Mutations in a helical minibinder against an Acinetobacter DUF2147 domain-containing protein

Target sequence: MNNYVKIAVANLLFGLSIQNSFAQDIVGIWQSIDDKTNAPKALIEIKKDASGEYSGTIIKVTPSAGYKPQELCTKCTGSLKNKPILGMTIFSKVKEVKPNQFGNGYIVDPLSGKYYKINIKLSSNGNNIRVHGYIGIQAIGRTQTWVREK

Starting 72-residue minibinder: MSVREQLRAAKEEMERLLKKAEEALGKDDPAVALMRQLLEEHIELFEKGKDPAKQFALAEEVLEVFREIMAQ

The two are predicted to dock like this:
Amino acid sequence: MNNYVKIAVANLLFGLSIQNSFAQDIVGIWQSIDDKTNAPKALIEIKKDASGEYSGTIIKVTPSAGYKPQELCTKCTGSLKNKPILGMTIFSKVKEVKPNQFGNGYIVDPLSGKYYKINIKLSSNGNNIRVHGYIGIQAIGRTQTWVREK
Amino acid sequence: MSVREQLRAAKEEMERLLKKAEEALGKDDPAVALMRQLLEEHIELFEKGKDPAKQFALAEEVLEVFREIMAQ
Repeated sequence: MNNYVKIAVANLLFGLSIQNSFAQDIVGIWQSIDDKTNAPKALIEIKKDASGEYSGTIIKVTPSAGYKPQELCTKCTGSLKNKPILGMTIFSKVKEVKPNQFGNGYIVDPLSGKYYKINIKLSSNGNNIRVHGYIGIQAIGRTQTWVREK
Repeated sequence: MSVREQLRAAKEEMERLLKKAEEALGKDDPAVALMRQLLEEHIELFEKGKDPAKQFALAEEVLEVFREIMAQ
């Protein structure tokens, strides 16, 4: 048996394993865009834990023209009341429910302190997510587009 | 049963489910926070007493959200 043939087979199998793991993911740093002004608002870092669940944390808050960002979640309740908005985990325990669709979690709006159910759709090129916050049968809610920063 | 009696029954069921969710998930869980928020909004609307048929339709949607949370 030729040793070069054994090496080539092992490399092929390793390459196939890499191909099986290249599905697009929402992990990364995302620029939130104000849906009324189209101006940048914040950077959110999305991470995936060992159990396959996603969380989003505000890592930067961007001032807009004529608007000074709020520093504390004064309208939040419970353990989030009066906590800094910078560094806040605004959603957690989000799961992939279909290819490129993520849900089964909850998001808090740090300006209103209100909670919503969350649904996230990843674009086919992997560079945009549509973040939909809603209550009830998804008929009432707000949708934002976040653009991949990294 | 009158619409106001139905709204009171909806409030009582929301309270029961919220207590169960707090015991199972903890008071700081975001699902529990959403449930508490929705119950507080229901109570405010009930005290205002305006448009009880619309409020009952909203209460039914809220109870469905509560049941979905409890089924998870």

The site combined target strands carrying Tyr106, Lys114, Tyr115 and Lys117 with loops carrying Lys93 and Ile135. The binder faced it with helices 2 and 3 and the loop before helix 2. All structures and binding changes here came from a computational model that scored predicted interfaces, and none was measured. Each mutant was built on, and compared with, the working design, the best obtained up to that point. Mutated positions always belong to the binder.

The mutation p.Pro30Met replaced a helix 2 proline that rested against target Tyr106 and Tyr115. The mutant was superior by the score and became the working design. Methionine kept both tyrosines and also reached target Ile90 and Phe91, while binder Glu61 gained contact with Ile137. The long, flexible side chain probably covered hydrophobic surface beyond the reach of proline.

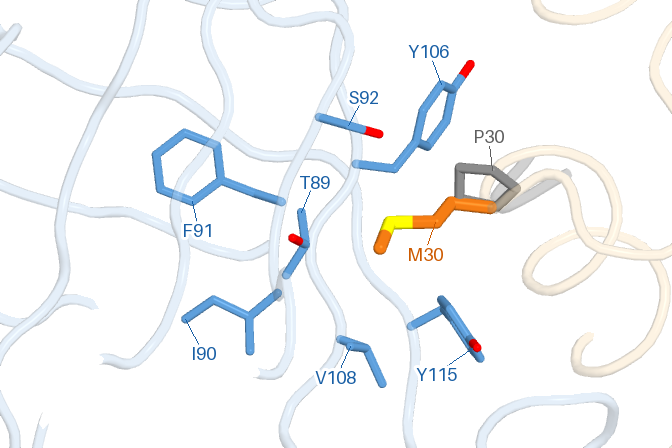
Close-up of p.Pro30Met with target Ile90, Phe91, Tyr106 and Tyr115, showing the old side chain in gray, the new in orange and target residues in blue. Throughout, dashed lines are the polar contacts of just the one model drawn; some don't hold up in repeat predictions, and the text doesn't count them.

In p.Glu41His + p.Val65Phe, the helix 2 glutamate had formed a salt bridge with target Lys114, and the helix 3 valine had grazed Lys117, Ile135 and Ile137. This pair was inferior by the score. His41 found no stable partner, and Phe65 lay against Tyr106 and Lys117. Binder Glu68 lost its salt bridge to Lys117, and binder Gln72 its hydrogen bond to Tyr106. The ring may have crowded its neighbours, although neither mutation was tested alone.

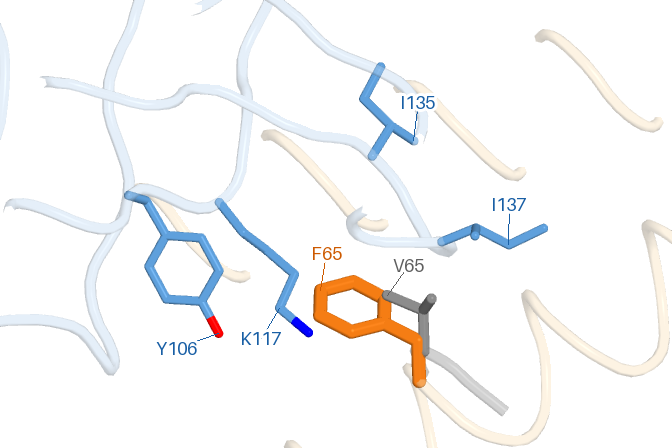
p.Val65Phe with target Tyr106, Lys117, Ile135 and Ile137.

On its own, p.Val65Ile added one carbon to that same lightly touching valine. The score was essentially unchanged, so valine stayed. Isoleucine settled against target Ile135, apparently fitting without much benefit.

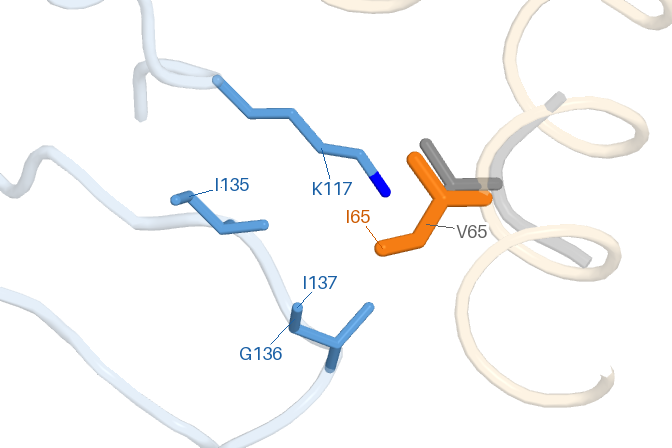
p.Val65Ile with target Lys117, Ile135 and Ile137.

The mutant p.Gln37Leu + p.Glu61Asp + p.Ile69Met altered three contacting residues. Gln37 in helix 2 had leaned on target Lys114 and hydrogen-bonded to the Tyr115 backbone. In helix 3, Glu61 had touched Ile137 and Ile69 had touched Tyr106. By the score it was far inferior, and no reliable binding pose emerged. Leucine cannot make the glutamine's hydrogen bond, a plausible cause that could not be separated from the other changes.

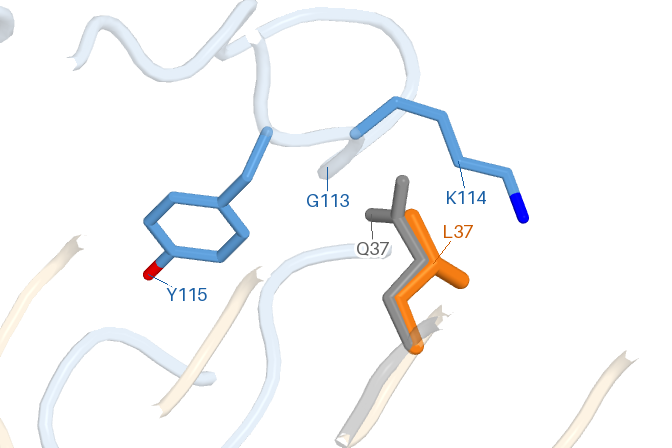
p.Gln37Leu laid onto the earlier design's pose, with target Gly113, Lys114 and Tyr115.

With p.Met30Thr + p.Val62Ile, the changes fell on the methionine covering target Ile90, Phe91 and both tyrosines, and on a helix 3 valine that brushed Ile137. The result was far inferior by the score, and the model could not place the binder with confidence. Short, polar threonine would cover that patch poorly, though Ile62 may also have contributed.

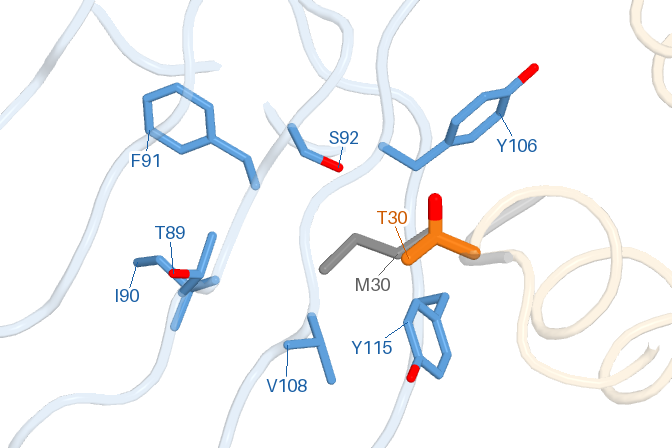
p.Met30Thr with target Ile90, Phe91, Tyr106 and Tyr115.

The mutation p.Met30Trp put a large ring in place of the methionine on that hydrophobic patch. It proved inferior by the score. Yet tryptophan kept the methionine's partners and added target Leu80, Ile107 and Val108, and binder Glu61 gained a hydrogen bond to the Gln138 backbone. The contacts did not explain the loss, though the rigid indole may have fitted awkwardly.

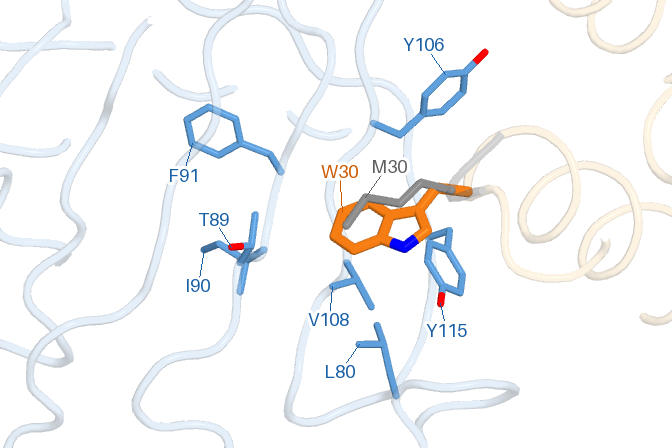
p.Met30Trp with target Leu80, Ile90, Phe91, Tyr106, Val108 and Tyr115.

In p.Ala33Met + p.Leu58Ile, the helix 2 alanine had sat against target Tyr115, and the helix 3 leucine had skimmed Ile137 and Gln138. The mutant was superior by the score, and both mutations entered the working design. Met33 held Tyr115 and extended to Thr77 in a target loop, whereas Ile58 made no lasting contact. The methionine's reach seemed the likelier explanation, but its effect was not isolated.

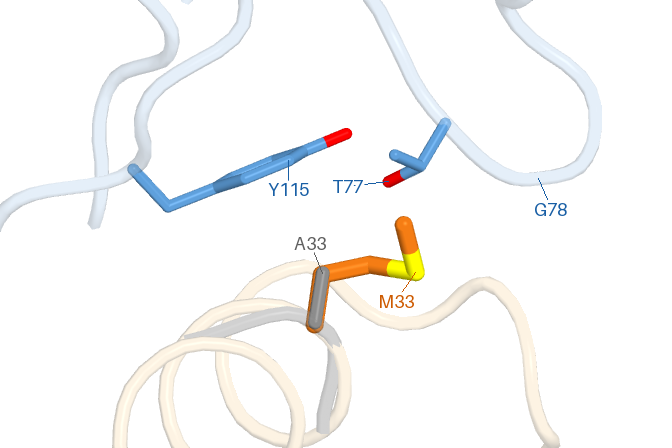
p.Ala33Met with target Thr77, Gly78 and Tyr115.

The reversion p.Met30Pro removed the methionine lying across target Ile90, Phe91, Tyr106 and Tyr115. The score rated it inferior. Proline touched only the tyrosines, supporting the idea that reaching further across the patch was useful.

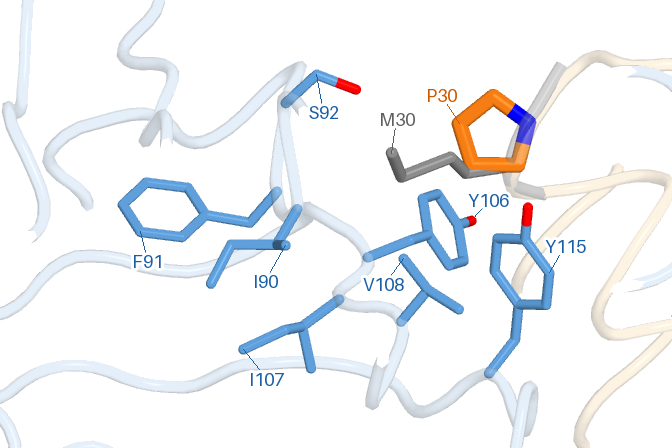
p.Met30Pro with target Ile90, Phe91, Tyr106 and Tyr115.

The pair p.Asp29Glu + p.Glu61His changed a loop aspartate salt-bridged to target Lys93 and the glutamate resting on Ile137. It scored about level with the working design and was not kept. Glu29 preserved the salt bridge, and His61 contacted Gly136. Either acid seemed able to reach the flexible lysine.

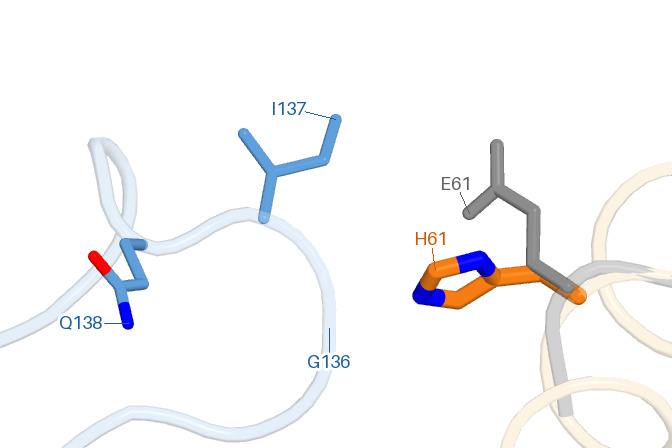
p.Glu61His with target Gly136, Ile137 and Gln138.

For p.Glu41Asp + p.Glu61Lys + p.Val65Ile, the outgoing Glu41 had paired with target Lys114, while Glu61 and Val65 both lay against Ile137. This combination was superior by the score and became the working design. Asp41 retained the salt bridge, Lys61 only brushed Ile137, and Ile65 contacted both Ile135 and Ile137. Fuller packing on that hydrophobic loop may have helped, but Ile65 alone had been neutral earlier, so the gain could not be assigned to it.

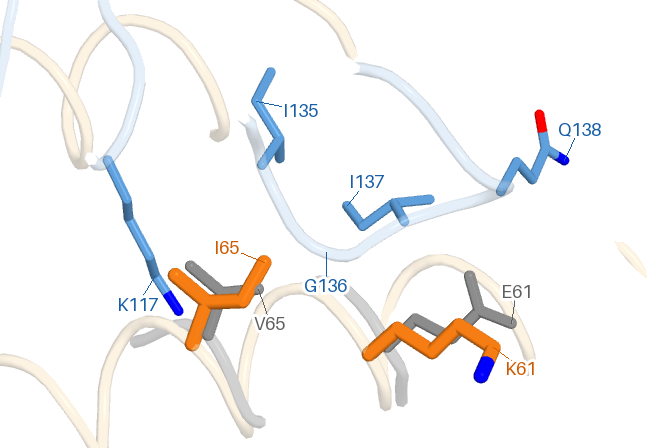
p.Val65Ile and p.Glu61Lys with target Lys117, Ile135, Ile137 and Gln138.

Both sites in p.Ala31Gly + p.Met33Arg were in helix 2, where Ala31 had pressed on target Tyr106 and Met33 on Thr77 and Tyr115. By the score, the mutant was inferior. Gly31 hardly met Tyr106. Arg33 kept Tyr115 and hydrogen-bonded to Ser79 and the Thr77 backbone, and binder Asp28 also bonded to Ser79. These exposed bonds may not have offset the lost methyl group and glycine's tendency to loosen a helix.

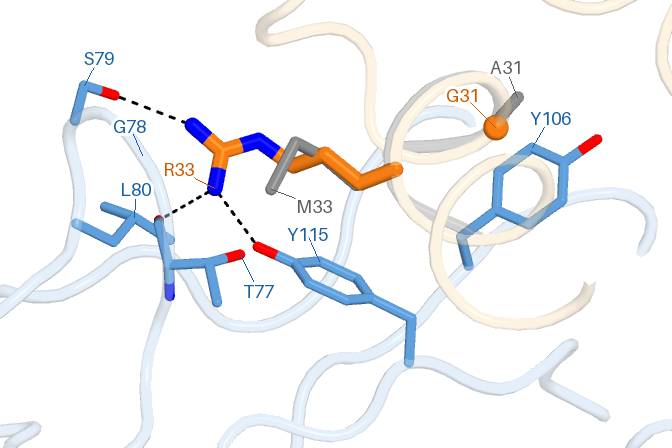
p.Met33Arg and p.Ala31Gly with target Thr77, Ser79, Tyr106 and Tyr115.

The mutation p.Ala31Ile enlarged the alanine facing target Tyr106. It was far inferior by the score. Ile31 still touched the tyrosine, but binder Ile65 lost Ile135 while binder Val62 gained Ile137. These shifts in helix 3 suggested that a branched side chain in a tight space had altered how the binder sat.

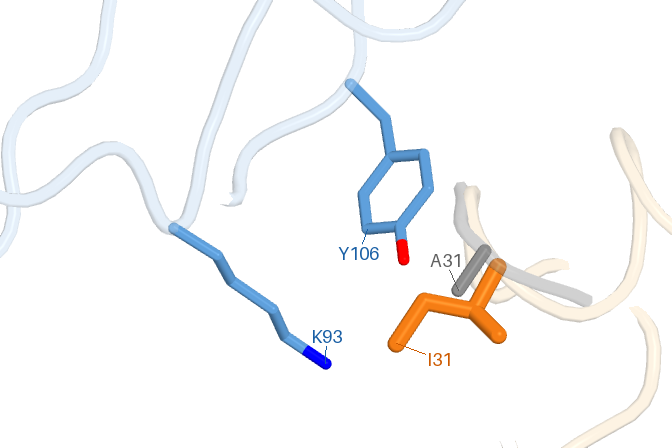
p.Ala31Ile with target Lys93 and Tyr106.

In p.Met30Trp + p.Ala31Phe, aromatic rings replaced the methionine on the hydrophobic patch and the adjacent alanine on target Tyr106. The score placed this mutant far inferior, with no dependable pose. Trp30 alone had cost less in an earlier design, so Phe31 probably added crowding.

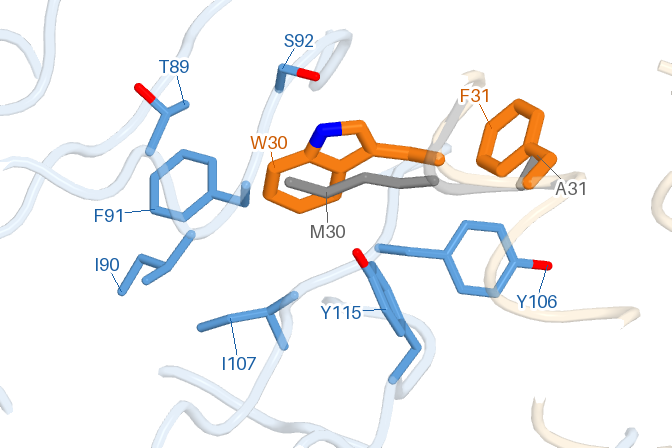
p.Met30Trp and p.Ala31Phe with target Ile90, Phe91, Tyr106 and Tyr115.

With p.Met30Tyr, a phenol ring replaced the methionine contacting target Ile90, Phe91 and the tyrosines. The two were comparable by the score, and methionine remained. Tyr30 gave up Phe91, added Leu80 and Val108, and hydrogen-bonded to the Thr89 backbone. That bond and a smaller ring might explain why it was tolerated better than tryptophan.

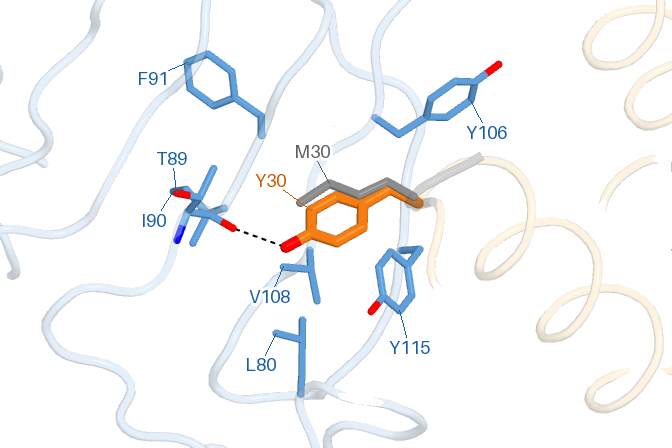
p.Met30Tyr with target Leu80, Thr89, Ile90, Tyr106, Val108 and Tyr115.

The mutant p.Met30Val + p.Leu34Ala + p.Asp41Tyr changed the methionine on the patch, a helix 2 leucine lying against target Tyr106, Tyr115 and Tyr116, and the aspartate paired with Lys114. It came out far inferior by the score and yielded no trustworthy pose. Shortening two central side chains probably stripped away much of the hydrophobic contact, though the blame could not be divided among the three mutations.

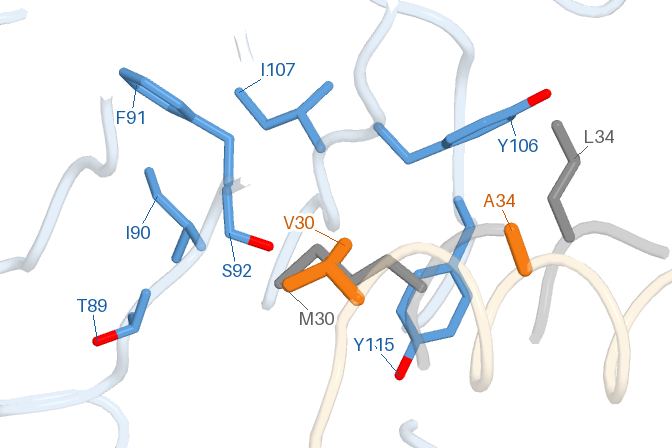
p.Met30Val and p.Leu34Ala with target Ile90, Phe91, Tyr106 and Tyr115.

In p.Met30Leu + p.Glu40Asp, the methionine again came off target Ile90, Phe91 and the tyrosines, while Glu40 in helix 2 had had no steady partner. This mutant was far inferior by the score. Leu30 traded Ile90 for Val108, and Asp40 stayed clear of the target. Binder Met33 moved from Thr77 to Leu80, Asp28 bonded to Ser79, and Asp41 lost Lys114. Leucine's branching may have shifted the helix, or aspartate may have weakened it.

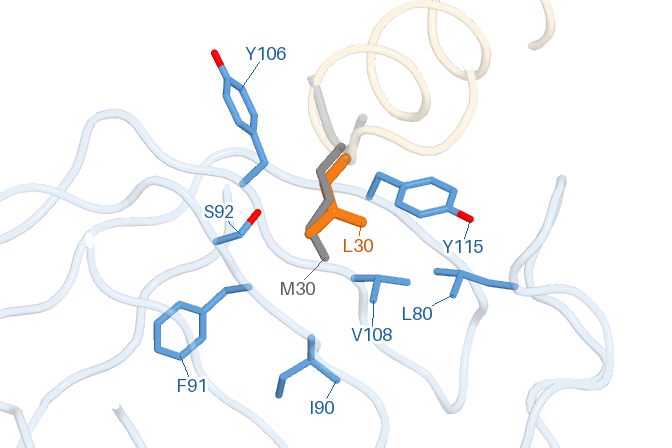
p.Met30Leu with target Leu80, Ile90, Phe91, Tyr106, Val108 and Tyr115.

The mutation p.Glu68Asp shortened the helix 3 acid that paired with target Lys117. The score hardly moved, and glutamate was retained. Asp68 no longer held the lysine, suggesting that this salt bridge contributed little to predicted binding.

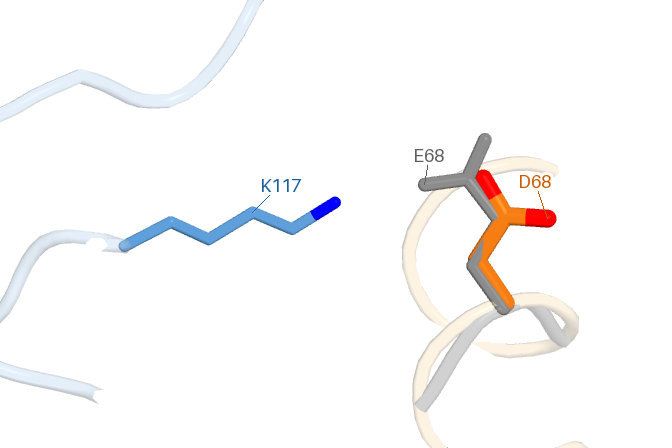
p.Glu68Asp with target Lys117.

The mutation p.Gln37Trp replaced the glutamine that lay along target Lys114 and Tyr115 and bonded to the Tyr115 backbone. It was far inferior by the score, and the binder's placement became uncertain. As with the Leu37 mutant, losing the amide that met the target strand was a likely cause, here perhaps compounded by bulk.

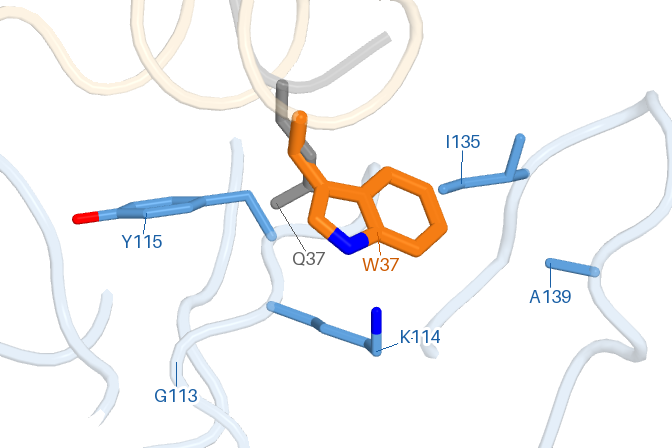
p.Gln37Trp with target Gly113, Lys114, Tyr115 and Ile135.

In p.Leu25Ile + p.Leu45Ala, the helix 1 leucine had just grazed target Lys93, and the helix 2 leucine had made no steady target contact. The mutant was superior by the score and became the working design. Neither new residue engaged the target, but binder Ile58 gained Ile137 and Gln138, Ile65 gained Lys117, and Asp41 lost its salt bridge. The effect was presumably indirect, perhaps through repacking of the binder's helices.

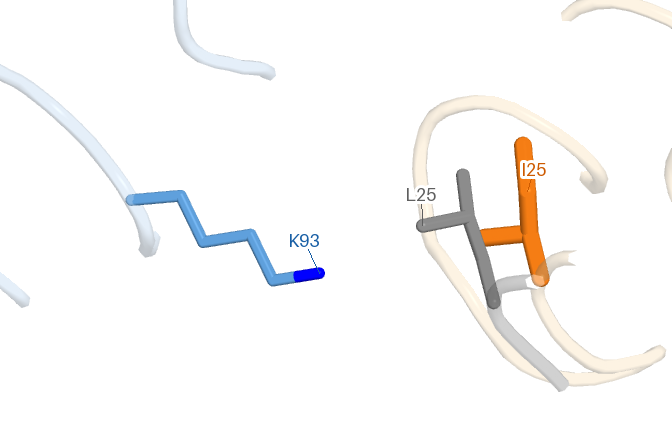
p.Leu25Ile with target Lys93.

That mutant was the best design overall, far superior to the start by the score and with a confidently predicted interface. It carried p.Leu25Ile + p.Pro30Met + p.Ala33Met + p.Glu41Asp + p.Leu45Ala + p.Leu58Ile + p.Glu61Lys + p.Val65Ile.

Final sequence: MSVREQLRAAKEEMERLLKKAEEAIGKDDMAVMLMRQLLEDHIEAFEKGKDPAKQFAIAEKVLEIFREIMAQ

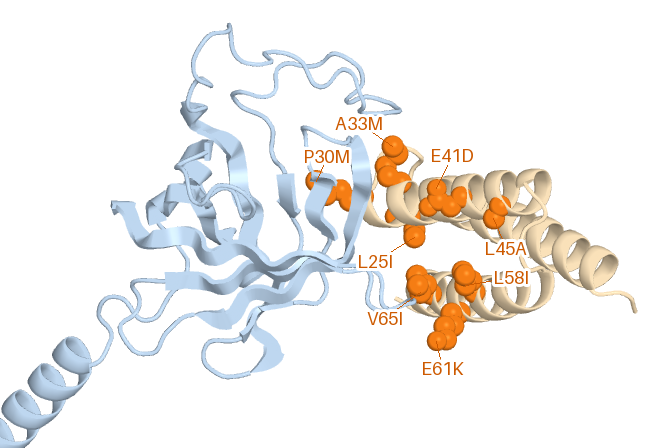
The final complex, with the target in pale blue, the binder in pale orange and side chains differing from the start as orange spheres.

Against this target, the predictions favored a closely fitted hydrophobic face on binder helix 2, centred on target Tyr106 and Tyr115. Position 30 did best with a long side chain that also reached Ile90, either methionine or tyrosine. Alanine suited the apparently tight position 31, and Met33 and Leu34 completed the packing on the tyrosines. Glutamine was favored at 37, where it bonded to the Tyr115 backbone. On helix 3, Ile58, Lys61 and Ile65 covered the target loop from Ile135 to Gln138, although none showed a benefit alone.

Among the salt bridges, an acid at binder position 29 paired with target Lys93 in either length, while those from 41 and 68 appeared dispensable. The predictions disfavored proline or tryptophan at 30, bulk at 31 and hydrophobic replacements for Gln37. Leucine, valine or threonine at 30, Gly31, Arg33, Ala34 and Phe65 also appeared in inferior mutants, though only alongside other mutations. Overall, the model favored side chains that fitted the site over those that simply touched more of it.